Substitutions in a minibinder against a bacterial nitrogen regulatory protein

Target, a bacterial nitrogen regulatory protein: MPDLAELFTPGRIALDVEATSKRQLLRELAELVARDLGVDAEAILEALLEREKLGSTAIGEGIAIPHARVESIDDLVGAFVRLVKGVDFDALDEEPVDLIFLLLAPVATSSAEHLRILAKLARALRDPELREALRHAESPERVLELLAAGRRQSRAA

Starting minibinder, 75 residues: NKKEKILIKLAKLFKDILEEDEKEVLEILKKHKNSKIIKKLLEKQSKETIDQLFTFILKLFVQKEIIERKKKKKR

The predicted pose of the binder on its target:
Amino acid sequence: MPDLAELFTPGRIALDVEATSKRQLLRELAELVARDLGVDAEAILEALLEREKLGSTAIGEGIAIPHARVESIDDLVGAFVRLVKGVDFDALDEEPVDLIFLLLAPVATSSAEHLRILAKLARALRDPELREALRHAESPERVLELLAAGRRQSRAA
Amino acid sequence: NKKEKILIKLAKLFKDILEEDEKEVLEILKKHKNSKIIKKLLEKQSKETIDQLFTFILKLFVQKEIIERKKKKKR
């Protein structure tokens, strides 16, 4: 199982982003990935919007994990956005979302593989210390360190 | 029946990934069997519908944890 940090690069991490709606945020995410990978942003956005119609990808406590299967990629791809001000994401706990982890998978990815990564990310983000550190991270590199440190702490325990 | 066998198979898959009890996962699936999500999945078991259902179940377990935490704090 790949480490969470391996799914991200500094170029797919954006801090202090301003968005006023779920739709605008999903567009920002699609464009972030598209710029970094050189792929079609509209295809990514369409996949994310279609997934969101089936039910919010917010998991609570200010976290959302938008995810979709797309044809334009060969490997699992992660992206992270932190918002200056949280947006309504239809979360069950009614908290606005300010920490957004995008997960894109190739269409051929098995359900077991895709869902294991999603669950691993969700489990890591249940740690309030990690959420707080992410809210105060000052650089994309610091975000990567935090995601890698979570793996090391799990091993040491 | 065939539909029930599908739900049992999904409960086994989801319980391992979620690290939850298979019986509890299956009970949630059966409770929501008439929901739009499960009806759509039973018509077509695509990777997309499985992803959607998994996230629905995940959200319910996370929300249960949040509610129980708030009850302990008595806010």

All structures and binding outcomes here are computed predictions, and none has been tested by experiment.

Is complex formation with the target predicted to be favoured or disfavoured by I17V in the starting binder?

Prediction: Disfavoured. In the binder's first helix, I17 rests against target L115 and R116, and its backbone hydrogen-bonds to target R123. Valine keeps these contacts, but binder F14 now meets L115 while binder D51 leaves it. The shorter side chain may subtly alter the fit around that leucine. The starting design remains the parent, the best design so far, on which each mutant is built and against which it is judged.

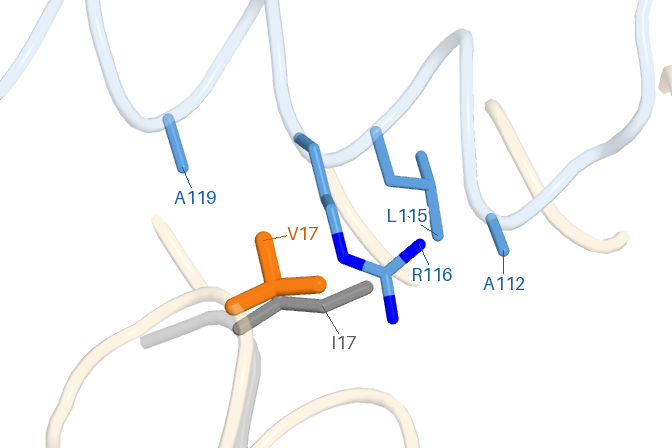
Binder I17V beside target A112, L115, R116 and A119, with the old side chain in gray, the new one in orange and target residues in blue. In every panel, a dashed line is a polar contact in that particular model; only those that persist from model to model count as bonds in the text.

Pick the right word for the predicted binding of the I37F, E48Q, I50L, D51E mutant: stronger or weaker?

Prediction: Much weaker. In the parent, I37 in the third helix has no lasting target contact, and E48 and I50 in the fourth only graze the surface. Binder D51, however, forms a salt bridge with target R69, hydrogen-bonds to H114 and touches L115. The mutant cannot be placed reliably on the target. Lengthening that aspartate is a plausible cause, though no substitution is tested separately.

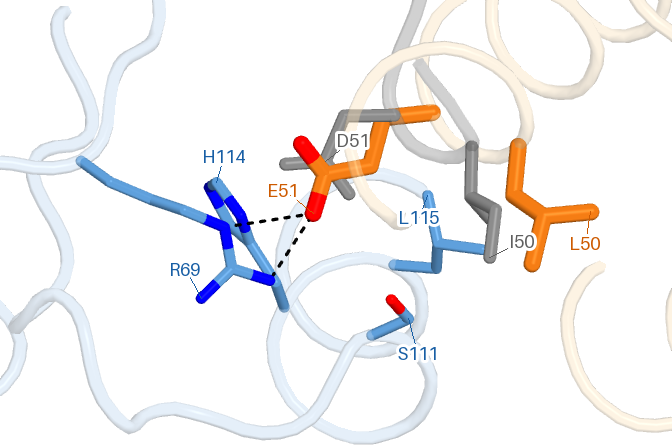
Binder D51E and I50L near target R69, S111, H114 and L115.

Does V62I reduce the binder's predicted affinity for the target?

Prediction: No, it raises it. Valine at this fourth-helix position only brushes target I59 and R126, whereas isoleucine sits firmly against both. Its extra carbon probably closes a gap between the target's isoleucine and the long stem of the arginine. This mutant becomes the parent.

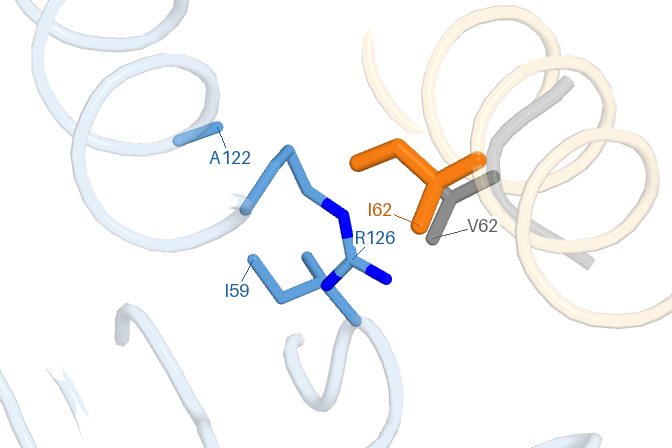
Binder V62I near target I59, A122 and R126.

Answer with up, down or flat: how does the K47S, I50A, F54L, K59M mutant affect predicted binding?

Prediction: Down, by a large margin. All these substitutions lie in the fourth helix. Serine gives up K47's contact with target R69 and its hydrogen bonding to the backbone around target A108, and alanine loses I50's light touch. Leucine keeps F54's contact with target L115 but not L118. Methionine lies against target H67 in place of K59's hydrogen bond to target S56. The binder shifts, and its own R69 loses a salt bridge with target E61. The blame cannot be divided, and the parent stays.

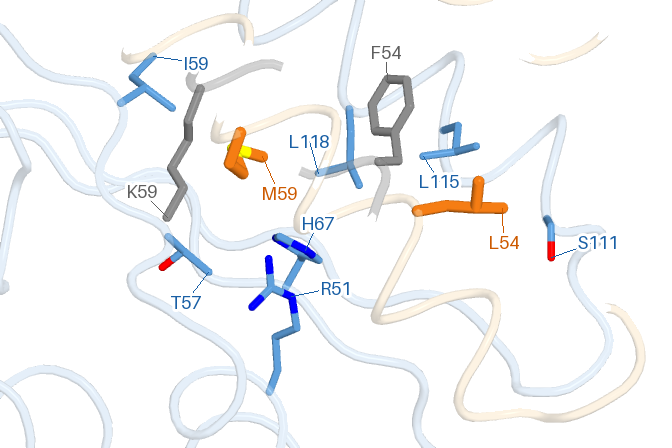
Binder K59M and F54L near target R51, T57, I59, H67, S111, L115 and L118.

Evaluate E19D, T49G, L60H and Q63F together: is the predicted result a better binder, a worse binder or an equivalent one?

Prediction: Better binder. Q63, in the fourth helix, touches only target L92, while phenylalanine spreads across the target's loop residues I59, G60, L92 and D93. Binder positions 49 and 60 have no lasting target contact before or after, and E19D, in a binder loop, gives up a salt bridge with target R123. The broad aromatic ring is the likeliest source of the gain, although it is not isolated. All four substitutions enter the parent.

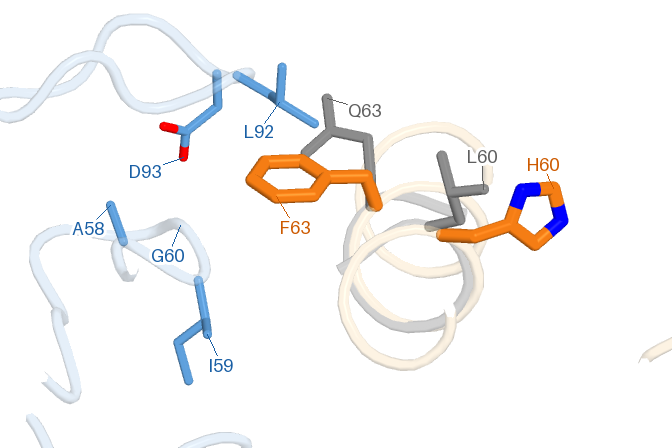
Binder Q63F and L60H near target A58, I59, G60, L92 and D93.

What's the predicted verdict on combining I17V, K47P, I62V and F63L?

Prediction: Unfavourable, with much weaker binding. Of I17's target partners, valine keeps only L115. Proline loses K47's hydrogen bond to target A108, V62 falls short of target I59 and R126, and L63 merely skims target L92. Binder D51 also trades target R69, H114 and L115 for R51 and H67. Contact thins at both ends of the interface, so the losses may well add up. The parent is unchanged.

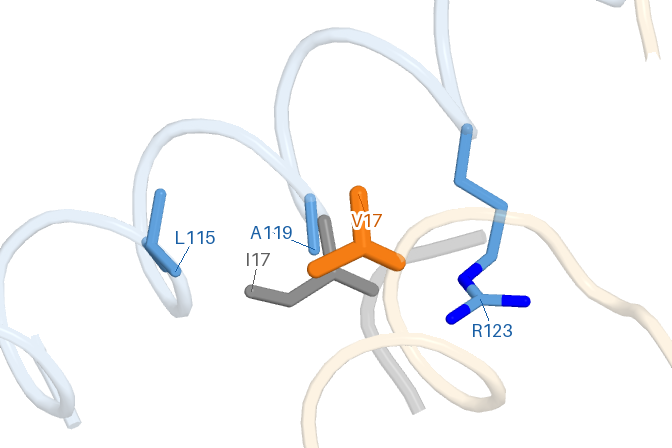
Binder I17V near target L115, A119 and R123, with the old binder laid onto the new pose.

Is complex formation predicted to be favoured or disfavoured by K47P alone?

Prediction: Strongly disfavoured. The lysine lies along target R69, despite their like charges, and hydrogen-bonds to the backbone of target A108. Proline still touches R69 but cannot make that bond, and binder I66 loses contact with target R126. The lysine's reach to the target loop seems to matter more than the repulsion, which also fits the earlier mutant containing K47S. Proline may additionally strain the helix. K47 stays.

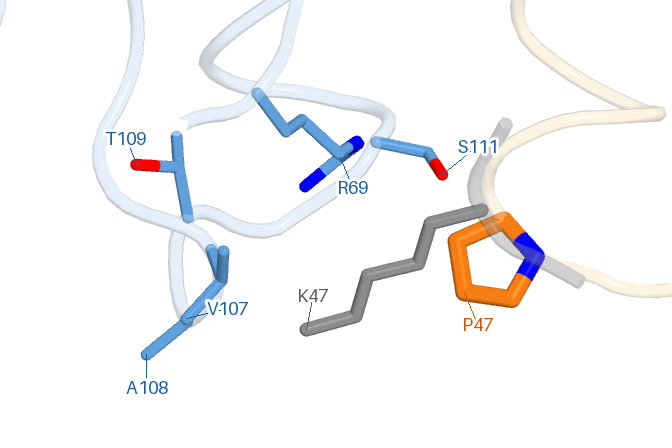
Binder K47P near target R69, V107, A108, T109 and S111.

Pick the right word for the predicted binding of I17V, now on the parent carrying I62 and F63: stronger or weaker?

Prediction: Weaker. Valine again preserves the contacts with target L115, R116 and R123, and again binder F14 meets L115 as binder D51 leaves it. Binder F54 also loses target A119. Gains elsewhere apparently do not make up for a smaller side chain here, and I17 is retained.

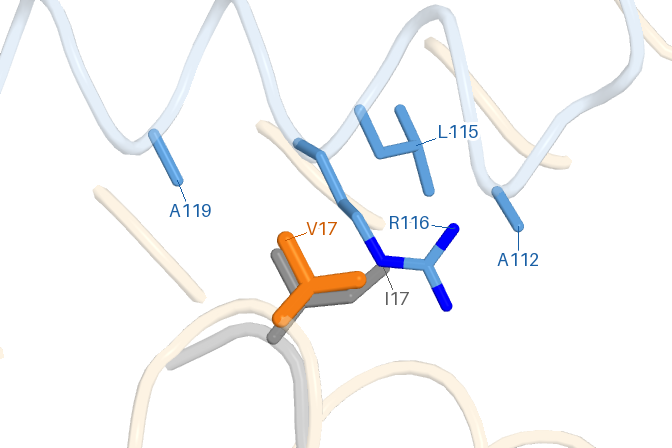
Binder I17V near target A112, L115, R116 and A119.

Does Q52A reduce the binder's predicted affinity for the target?

Prediction: No, it raises it. The glutamine, in the fourth helix, touches target L54 and hydrogen-bonds to its backbone. Alanine keeps only the nonpolar contact, and binder I66 loses target R126. In return, L41 in the binder's third helix reaches L54, and binder T55 gains a hydrogen bond to target H67. A small, helix-friendly residue probably lets the surfaces settle closer, which can be worth more than an exposed hydrogen bond. Q52A is carried forward.

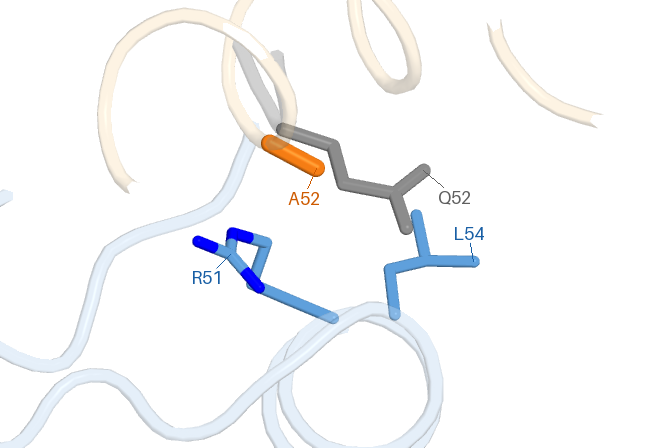
Binder Q52A near target R51 and L54.

Up, down or flat: how does I17V affect predicted binding once A52 is in place?

Prediction: Down, sharply. Valine still touches target L115 and R116, but this time the backbone hydrogen bond to target R123 is gone. Binder L13 and F14 meet L115 as binder D51 leaves it, and binder I62 exchanges target I59 for A122. Isoleucine's extra length seems to help seat the whole binder, and the parent keeps it.

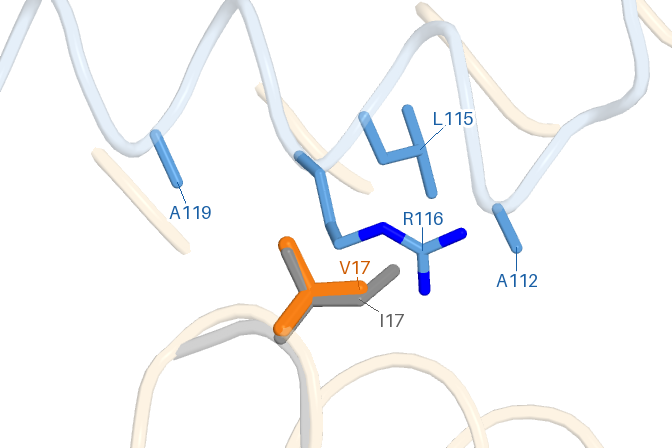
Binder I17V near target A112, L115, R116 and A119.

Evaluate F14G, I17M, E48M and F63P together: better, worse or equivalent in predicted binding?

Prediction: A far worse binder. Glycine removes F14's slight contact with target L115. M17 touches target A112, L115 and R116 but lacks the hydrogen bond to R123, and M48 moves from target R69 to E50, R51 and L54. Proline loses all of F63's contacts with the target loops, and binder F54 leaves target L118. Losing the ring at 63 and placing glycine and proline in helices are all plausible causes. None of these substitutions is kept.

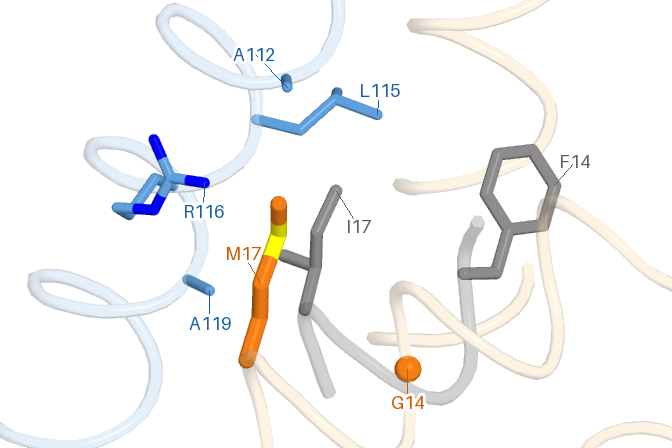
Binder I17M and F14G near target A112, L115, R116 and A119.

What's the predicted verdict on K59G?

Prediction: Unfavourable, with much weaker binding. Binder K59 donates a hydrogen bond to the backbone of target S56, while glycine only grazes target L92. New contacts from binder F14 to target L115 and from binder L18 to target R123 do not compensate. The earlier mutant containing K59M also lacks the S56 bond, suggesting that this loop suits a long donor, though glycine may loosen the fourth helix too. K59 remains.

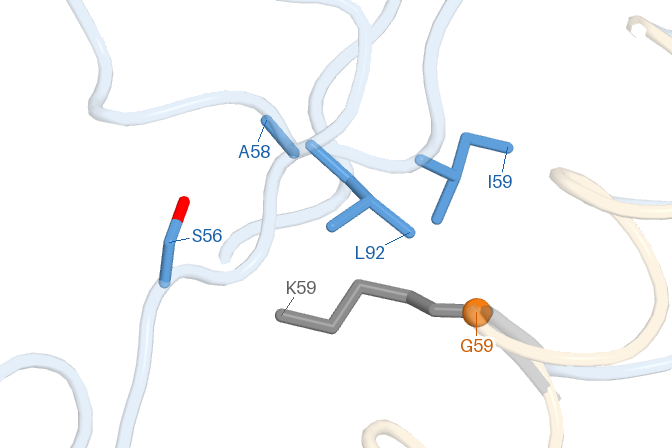
Binder K59G near target S56, A58, I59 and L92.

Is complex formation predicted to be favoured or disfavoured by F54Y?

Prediction: Strongly disfavoured. Both rings lie against L115, L118 and A119 on a target helix, so the local contacts do not explain the drop. Elsewhere, a few contacts appear, but binder E48 loses target R69 and binder E65 loses its salt bridge with target R126. One possibility is that the added hydroxyl is costly to bury against this nonpolar patch. The parent keeps phenylalanine.

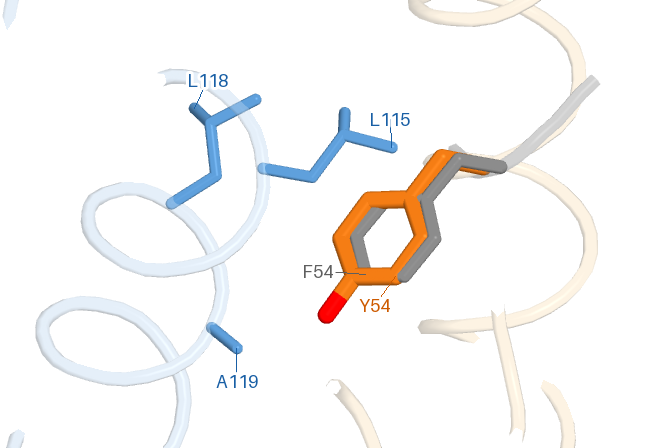
Binder F54Y near target L115, L118 and A119.

Pick the right word for the predicted binding of the E48K, D51K, I62Y, R69G mutant: stronger or weaker?

Prediction: Much weaker. In the parent, binder E48 and D51 both meet target R69, I62 fits against target I59 and R126, and the binder's own R69 pairs with target E61. The mutant yields no dependable bound structure. Lysines facing the target's arginine probably repel it, tyrosine may crowd its site, and glycine cannot form a salt bridge, but these effects cannot be separated. The parent stands.

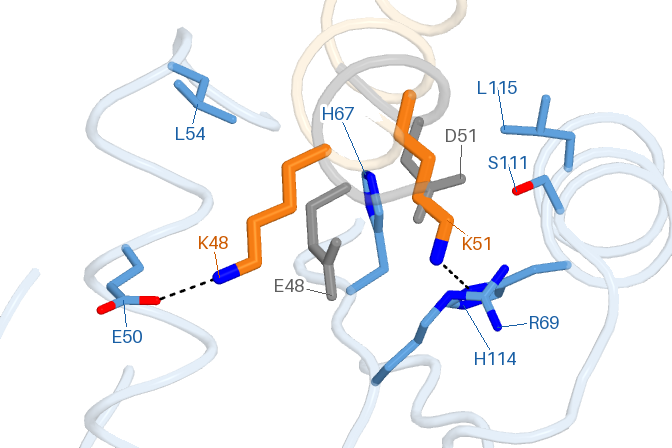
Binder D51K and E48K near target E50, L54, H67, R69, S111, H114 and L115.

Does I66V reduce the binder's predicted affinity for the target?

Prediction: Yes, it reduces it. I66, late in the fourth helix, rests on target E61. Valine keeps that contact and adds target D93, and binder K59 gains contacts with target A58 and I59. However, binder I62 loses target I59, binder F63 loses target L92 and binder E48 loses target R69. The smaller residue may unsettle its hydrophobic neighbours, so that its own added contact brings no net benefit. I66 stays.

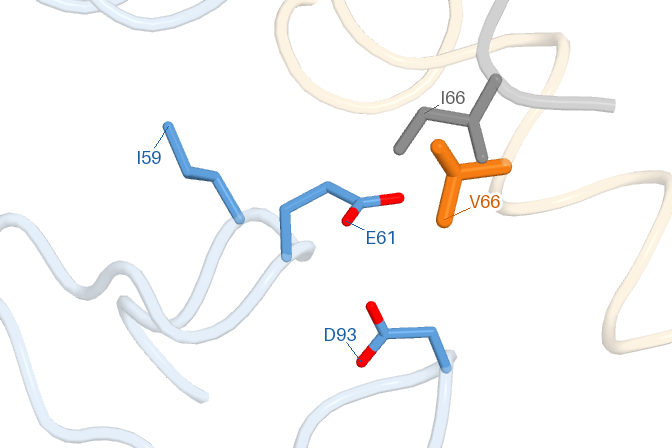
Binder I66V near target I59, E61 and D93.

Up, down or flat: how does R69K in the binder affect predicted binding?

Prediction: Down, by a lot. The binder's arginine forms a salt bridge with target E61, even with the like-charged target R131 nearby. Lysine keeps the charge but loses the bridge and only brushes target R126, while binder L41 comes away from target L54. Arginine's longer reach and broad, flat tip probably make the pairing possible, so it is retained.

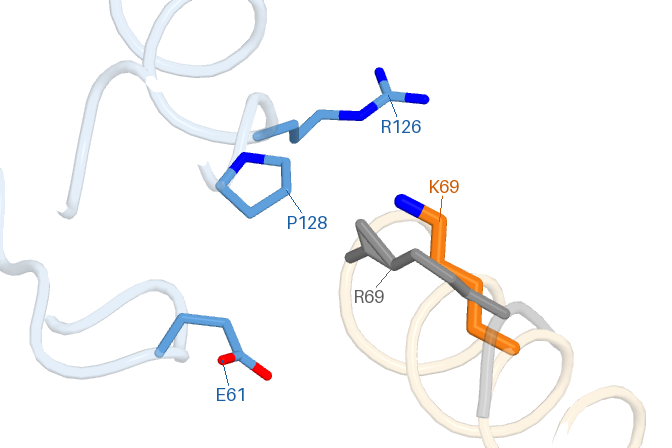
Binder R69K near target E61, R126 and P128.

Evaluate F54K: is it predicted to be a better binder, a worse binder or an equivalent one?

Prediction: A far worse binder. Phenylalanine covers target L115, L118 and A119, and with lysine there is no trustworthy placement of the binder at all. Burying a charge against these nonpolar residues is probably very costly. Together with F54Y and the mutant containing F54L, this points to a site that suits a large, wholly hydrophobic ring. The parent is unchanged.

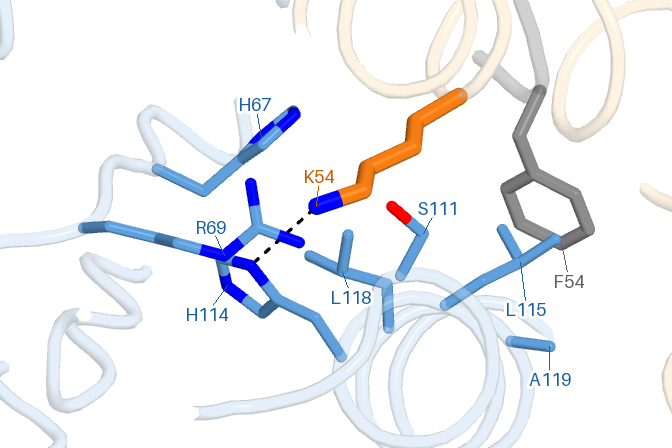
Binder F54K near target H67, R69, S111, H114, L115, L118 and A119.

The best design overall carries E19D, T49G, Q52A, L60H, V62I and Q63F. It is predicted to bind far better than the starting design, and its interface is modelled with confidence.

Final sequence: NKKEKILIKLAKLFKDILDEDEKEVLEILKKHKNSKIIKKLLEKQSKEGIDALFTFILKHFIFKEIIERKKKKKR

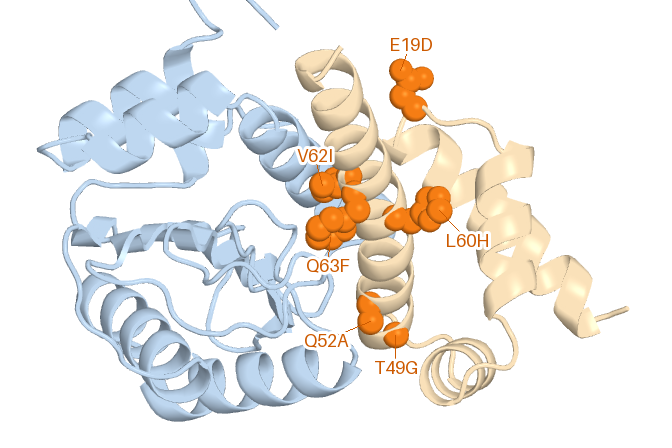
The whole final complex, with the target in pale blue, the binder in pale orange and side chains that differ from the start as orange spheres.

The predictions favour a binder whose fourth helix carries most of the interface, supported by I17 from the first. The target helix bearing L115, L118 and A119 suits phenylalanine at binder position 54 and isoleucine at 17. The target surface around I59, L92, D93 and R126 suits isoleucine at binder position 62 and probably phenylalanine at 63, with isoleucine at 66 beside them. Facing target L54, a small alanine at binder position 52 is preferred to glutamine.

Around these hydrophobic contacts, the predictions favour polar side chains with the right reach: binder K47 and K59 to the target backbone at A108 and S56, and binder R69 to target E61. Binder D51, opposite target R69, also looks worth keeping, although it changes only alongside other substitutions.

The changes to avoid, by these predictions, are shortening the isoleucines, putting a hydroxyl or a charge at binder position 54, placing proline at 47 or glycine at 59, and probably setting lysines at 48 and 51 against the target's arginine. Even a conservative swap, such as lysine for the binder's R69, can carry a large predicted cost.